# Mutating a minibinder against an acyl-CoA thioesterase

The binder covered a surface of a gammaproteobacterial acyl-CoA thioesterase where strands offered hydrophobic side chains and exposed backbone, beside a helix beginning with two glycines. A second target helix added charged side chains. Structures and binding effects alike were computed, so read each as a prediction rather than a measurement.

Target sequence: MDASKRELTLRFLAEPTDANFGGNVHGGIAMKWLDQAGYACATGWSGHYCVTAFVGNINFRKPISVGHLIEINAKVIYTGTSSMYLAVNLSAGDTTSTELEKAMHCIMVFVAVDKNRLPTQVPVWKARTEEDIRLEKYALTIKELRTANKHDLDLIMG

Starting binder: DDDDDDDGDSFALRLFRFFFRLLIYALAYADEHIPDPEERRRAYQRAIAVHEALQRAVERYARSR

Structure prediction before any mutation:
């Protein structure tokens, strides 16, 4: 499988229409940007239309200012049969800066669907580098917690 | 055995889509109505917590199918 389809990076400037009161990008708009980047990455990997099934580990680390360069990286870190776990990170900084600062992070799960909107198989991502193995473990931890949450909730509510 | 079938449930995916829209809407509401950055950040955290609860409910529903 072509590793170049495993991730994508979007780069653009934050515009005044994206801003809230103090010239900071709306959190809702930023969240939509992450979803769009994730969707583009997931459709590129699977070759199919996708729907978002999970968004978690949402972290708003730093405000994003109008006029900053925005860089969003989305990458597949684990695949199920029809599902793709993606790490999505947004970095931002002044256009004259050599370093962008991490501003947002989340994990997204997309399900590939066919023309009848039924789940369809995706190519398997195999982690090989130390970094990719750590990212896969991160995804598997989230997957495990998603299952455990059902069991833990049952125990708490019983 | 992989839990992809839970993620692939058509009705569960529609429920998630609706609830994820609620997260986006709650963030936008905070953006439009809370000028103080610290108070706004706390509102984001509350919106995220609600989203997590709804998402867990969808996952529970999907597995009960």
């Amino acid at each position: 499988m072509d590793a170049s389809k495993r991730e994508l990076t979007l780069r653009f400037l934050a515009e005044p229409t994206d801003a809230n009161f103090g010239g900071n990008v709306h959190g809702g708009i930023a969240m939509k940007w992450l979803d769009q980047a994730g969707y583009a990455c997931a459709t590129g990997w699977s070759g199919h239309y996708c729907v978002t099934a999970f968004v978690g580990n949402i972290n708003f680390r730093k405000p994003i200012s109008v006029g900053h360069l925005i860089e969003i990286n989305a990458k597949v870190i684990y695949t199920g049969t029809s599902s793709m776990y993606l790490a999505v990170n947004l970095s931002a900084g002044d256009t004259t800066s050599t370093e962008l600062e991490k501003a947002m992070h989340c994990i997204m799960v997309f399900v590939a669907v066919d023309k009848n909107r039924l789940p369809t198989q995706v190519p398997v991502w195999k982690a090989r580098t130390e970094e990719d193995i750590r990212l896969e473990k991160y995804a598997l931890t989230i997957k495990e917690l998603r299952t455990a949450n059902k069991h833990d909730l049952d125990l708490i509510m019983g | 055995d992989d839990d992809d079938d839970d993620d692939g449930d058509s009705f569960a995916l529609r429920l998630f889509r609706f609830f994820f829209r609620l997260l986006i809407y709650a963030l936008a509401y905070a953006d439009e109505h809370i000028p103080d950055p610290e108070e706004r950040r706390r509102a984001y955290q509350r919106a995220i917590a609600v989203h997590e609860a709804l998402q867990r409910a969808v996952e529970r529903y999907a597995r009960s199918r």

The 65-residue binder laid two helices across this surface. The first presented F16, F20, I24 and L27, and the second Y44, I48, H51 and Q55. Each step mutated the incumbent, the best design so far, and mutated positions always belong to the binder.

Step 1. R to F at position 41 was predicted to boost binding. In the second helix, the arginine had only grazed target F60, whereas the ring rested against target F60, R61, K62 and P63. A flat hydrophobic group probably suited this loop better than a flexible, charged one. The mutation was kept.

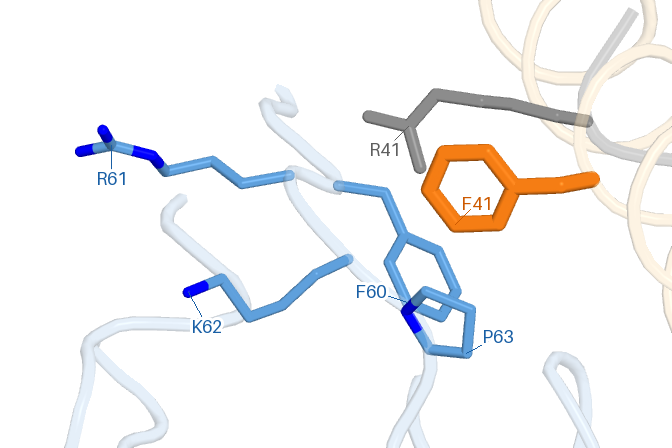
R to F at position 41, with the old side chain gray, the new one orange, and target F60, R61, K62 and P63 blue. Dashes in these pictures mark polar contacts in a single prediction; the discussion ignores those that don't recur across predictions.

Step 2. F to L at position 20 was predicted to diminish binding sharply and was discarded. From the middle of the first helix, the ring had covered target M31, D35 and V55. With leucine, the binder could not be placed reliably, suggesting that this site needed the ring's size or shape as well as its hydrophobicity.

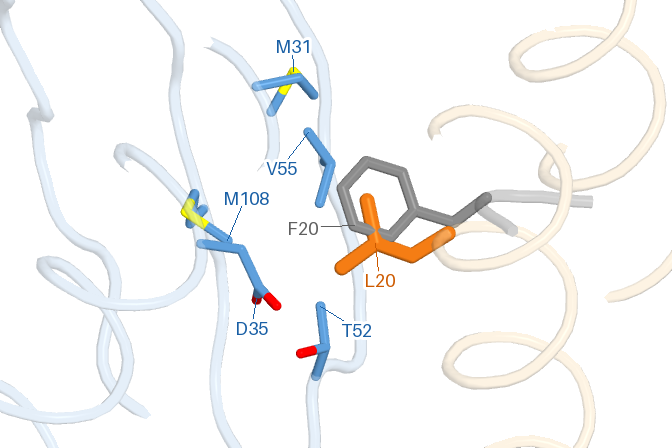
F to L at position 20, with target M31, D35 and V55.

Step 3. Together, F to Y at position 16, D to Y at 31, E to M at 59 and R to M at 63 greatly diminished predicted binding. Binder F16 had lain along target T52 to V55, and D31 had hydrogen-bonded to the target's G27 and G28 backbone. Binder E59 had paired with target R146, and R63 had touched target T147. No dependable complex emerged to show which loss mattered, and the incumbent stood.

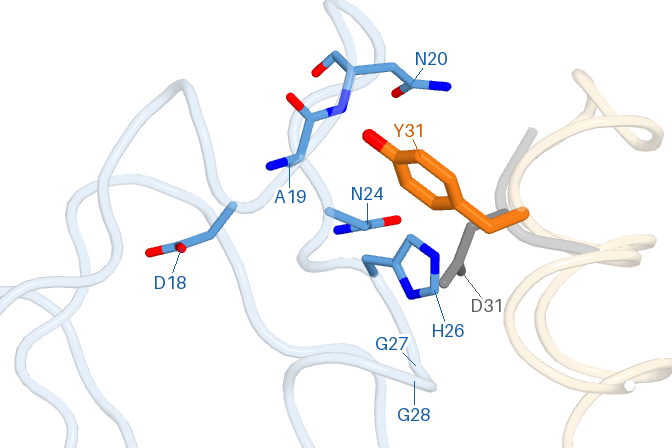
D to Y at position 31, with target N20, H26, G27 and G28.

Step 4. P to R at position 37 left predicted binding essentially unchanged and was not adopted. The proline had skimmed target N24, while arginine reached target P63. Backbone hydrogen bonds to the target from binder Q45 and E52 disappeared, perhaps cancelling that gain.

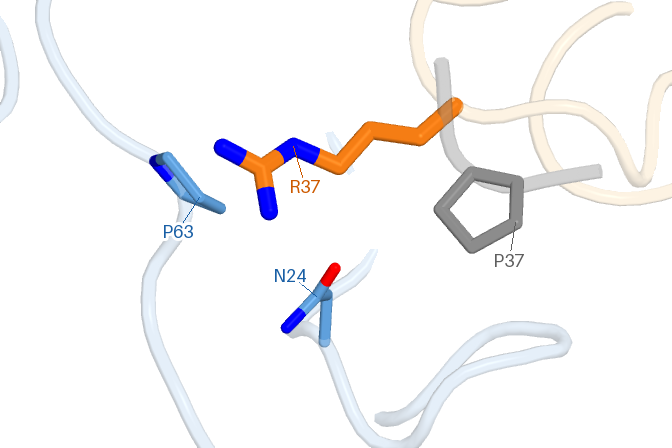
P to R at position 37, with target N24 and P63.

Step 5. F to M at position 16, F to I at 20, L to N at 23 and I to V at 24 were predicted to diminish binding severely. The original residues had covered target M31, K32, D35 and T52 to V55, but the mutant found no convincing placement. Removing two rings plausibly thinned the first helix's hydrophobic face too much. All four were dropped.

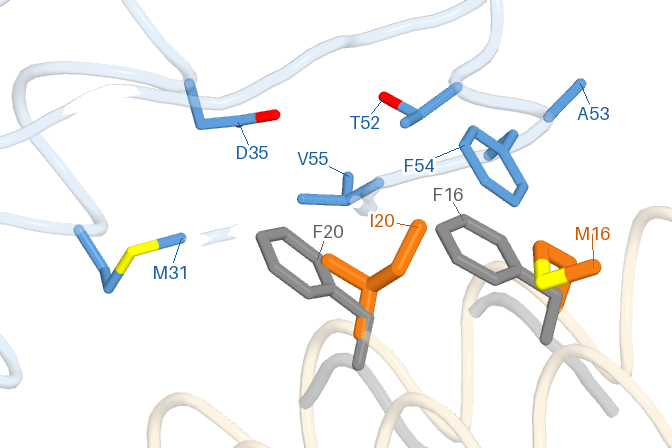
F to I at position 20 and F to M at 16, with target M31, D35 and T52 to V55.

Step 6. D to E at position 31 diminished predicted binding and was rejected. Aspartate had hydrogen-bonded to the backbone of target G27 and G28. Glutamate kept the G27 bond and reached target N20, but lost G28. Since the charge was the same, the extra length probably fitted this helix tip less well.

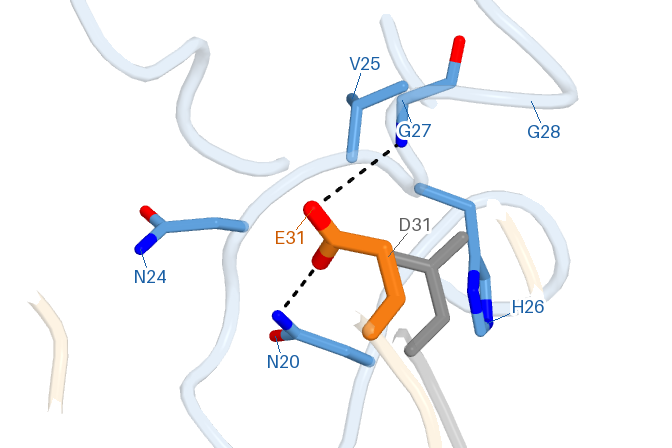
D to E at position 31, with target N20, H26, G27 and G28.

Step 7. A to N at position 28 was predicted to boost binding and joined the incumbent. Alanine had scarcely reached target G28. Asparagine settled against target H26 and G28 and hydrogen-bonded to the G28 and I29 backbone, although binder D31 lost its G28 bond. A helix's first turn has unpaired backbone NH groups, which likely made a short polar partner valuable.

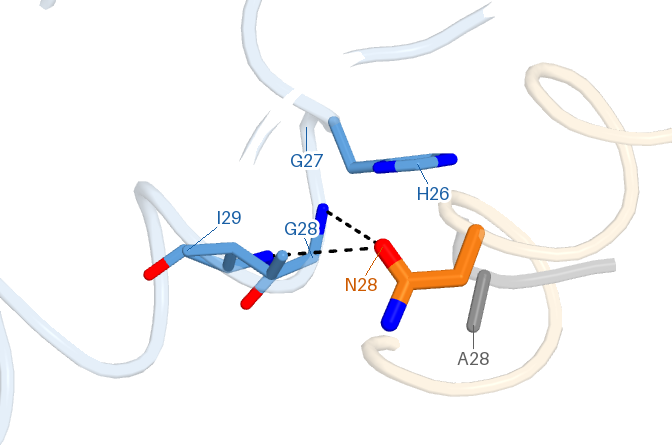
A to N at position 28, with target H26 to I29.

Step 8. With Y to A at position 44, predicted binding diminished steeply, so tyrosine stayed. Its ring had lain against target G27 and F60, with a hydrogen bond to the G27 backbone. Alanine made no lasting contact, presumably leaving a gap beneath the second helix.

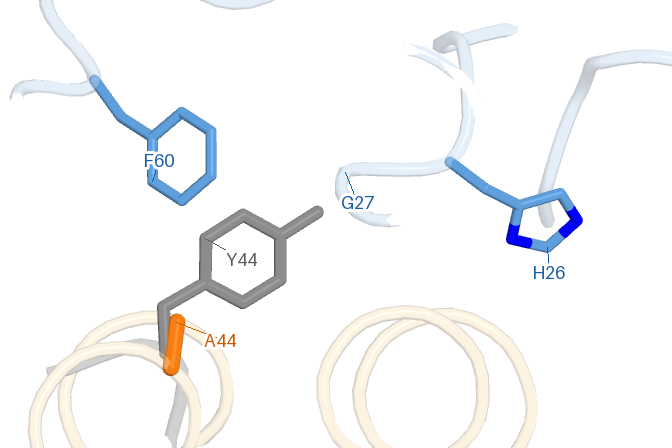
Y to A at position 44, with target H26, G27 and F60.

Step 9. D to E at position 3, L to I at 13, H to I at 33 and Q to N at 55 were predicted to diminish binding greatly, and none was kept. Position 3 lost target K143, position 13 lost target V51, and position 33 lost a faint touch on target F21. Binder N55 still held target F54 and the V55 backbone, but the binder shifted, perhaps partly to accommodate the shorter side chain.

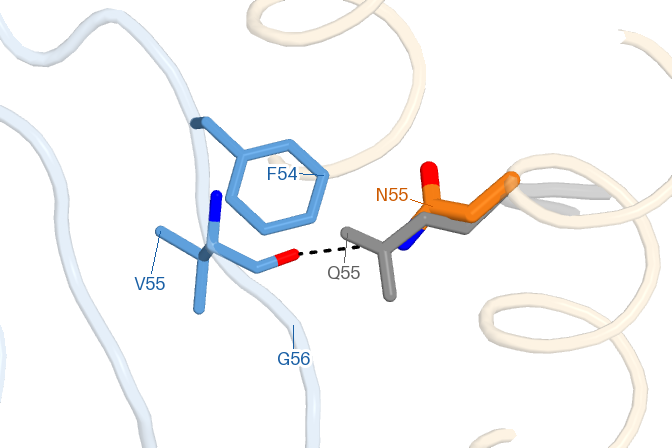
Q to N at position 55, with target F54, V55 and G56 and the old binder overlaid on the new pose.

Step 10. S to V at position 10, L to G at 13, D to S at 31 and Y to F at 44 boosted predicted binding, and all were carried forward. The binder shifted, and V10 met target V111, V113, R117 and P119, where serine had made no stable contact. This largely hydrophobic patch may have repaid the loss of leucine's packing on target V51 and A53. Binder S31 kept a hydrogen bond to target G27, while binder F44 lost its own but still covered target G27 and F60.

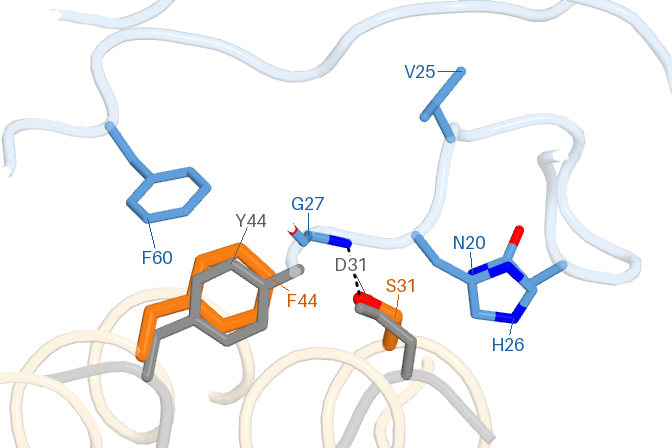
D to S at position 31 and Y to F at 44, with target N20, H26, G27 and F60.

Step 11. D to E at position 9, V to I at 10, F to L at 44 and H to F at 51 were predicted to diminish binding heavily. Position 9 lost its salt bridge to target K150, position 10 left target R117, and position 44 left target G27. Binder F51 touched target V55 and I58, but its nonpolar ring could not replace histidine's hydrogen bond to the V55 backbone. These losses may have added up, and the incumbent remained.

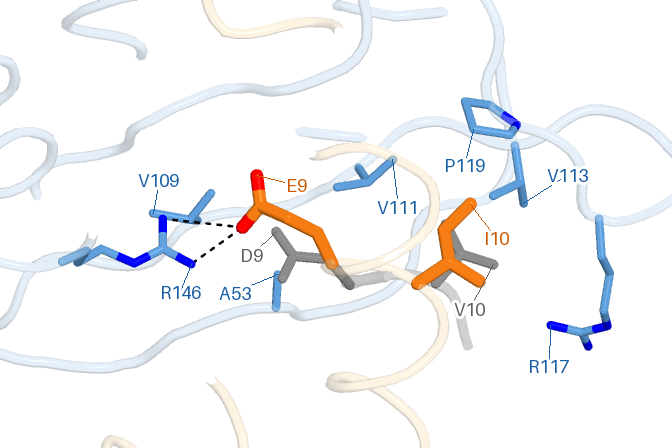
V to I at position 10 and D to E at 9, with target A53, V111, V113, R117, P119 and R146.

Step 12. Predicted binding diminished with D to L at position 3, F to I at 16, L to D at 27 and H to W at 51, so the set was discarded. Binder I16 touched only target T52. Binder D27 hydrogen-bonded to target G28 but gave up leucine's packing on target G27, M31 and F60, probably a poor trade in hydrophobic surroundings. Positions 3 and 51 kept their partners.

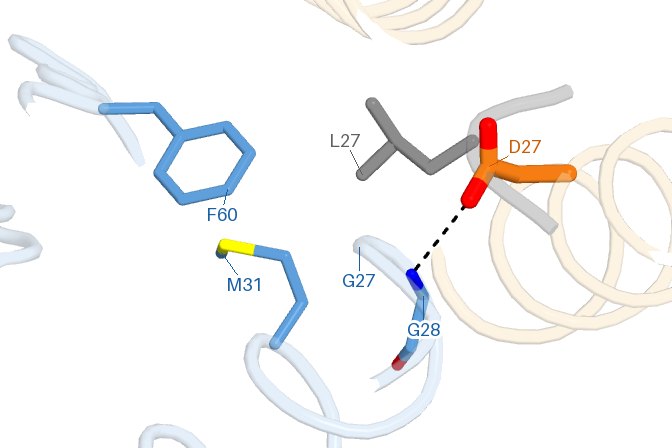
L to D at position 27, with target G27, G28, M31 and F60.

Step 13. D to H at position 9, F to I at 16, Q to L at 55 and R to W at 63 were predicted to diminish binding and were not retained. Position 9 lost salt bridges to target R146 and K150, and binder I16 reached only target A53. Positions 55 and 63 lost hydrogen bonds to the target backbone at V55 and K150, respectively. Either the polar losses or the reduced packing could have been responsible.

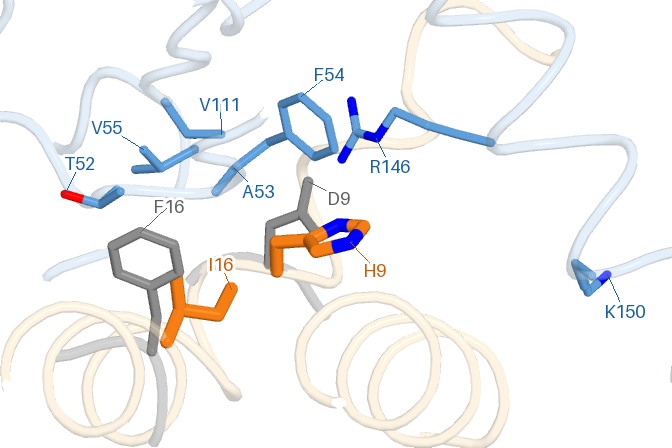
F to I at position 16 and D to H at 9, with target T52 to V55, R146 and K150.

Step 14. D to N at position 3, G to E at 13, F to I at 44 and R to F at 63 made little difference to predicted binding, and the incumbent stayed. Binder E13 gained packing on target V51 and a salt bridge to target R117. That may have balanced a looser touch on target T81 and the loss of target G27 and H151 from positions 44 and 63.

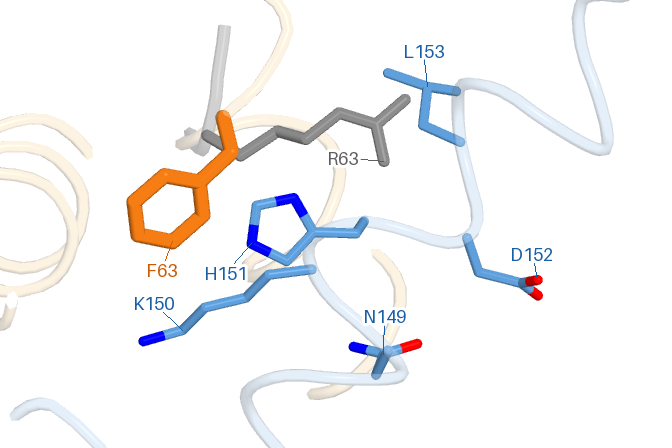
R to F at position 63, with target N149 to L153.

Step 15. D to Y at position 5 was predicted to diminish binding and was dropped. Aspartate's salt bridge to target K150 gave way to a hydrogen bond to target R146, while binder D6 and D7 came off target P119. An acid apparently suited this basic patch better than a bulky neutral ring.

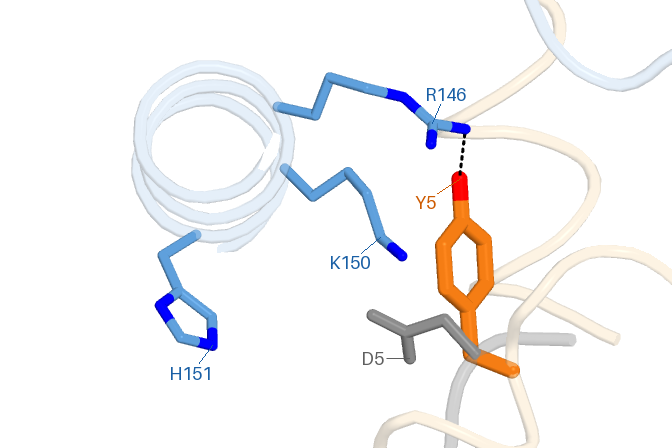
D to Y at position 5, with target R146, K150 and H151.

Step 16. D to E at position 7, L to F at 23, I to V at 24 and R to H at 63 were predicted to boost binding and were adopted. Binder F23 pressed against target M31 and I58, which leucine had only brushed, plausibly filling spare hydrophobic space. The smaller binder V24 released M31 but kept target G28 and K32, and binder E7 stayed on target P119. Position 63 traded a hydrogen bond to the target's K150 backbone for one to H151. No single mutation could be credited.

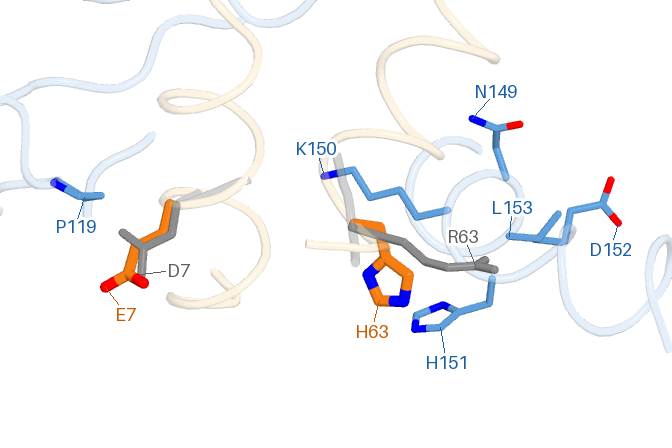
R to H at position 63 and D to E at 7, with target P119, K150 and H151.

The design from step 16 was the best overall, with a confidently modelled interface and far better predicted binding than the start. It carried E7, V10, G13, F23, V24, N28, S31, F41, F44 and H63.

Final binder: DDDDDDEGDVFAGRLFRFFFRLFVYALNYASEHIPDPEERFRAFQRAIAVHEALQRAVERYAHSR

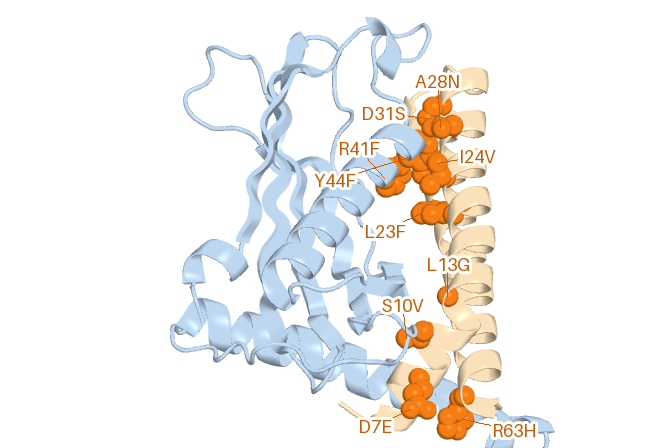
The final complex, with the target pale blue, the binder pale orange, and side chains that differ from the start as orange spheres.

The predictions favored a bulky hydrophobic center, with binder F16, F20, F23 and L27 over target M31, T52 to V55, I58 and F60. Shrinking F20 alone was very costly, and every replacement of F16 fared poorly, though always alongside other mutations. Near target F60, they favored a ring at binder position 41 and a substantial side chain at 44, where tyrosine's hydroxyl appeared dispensable.

Around that center, the predictions favored polar groups that reached exposed target backbone: short ones at binder positions 28 and 31 for the helix tip, and binder H51 and Q55 for target V55. They also favored acids at binder positions 5 and 9 near target R146 and K150, and valine at 10, although the evidence for 9, 10, 23, 27, 51 and 55 came only from combined mutations. They argued against hollowing out the center, putting charge at 27, lengthening the side chain at 31, or trading salt bridges and backbone hydrogen bonds for bulk alone.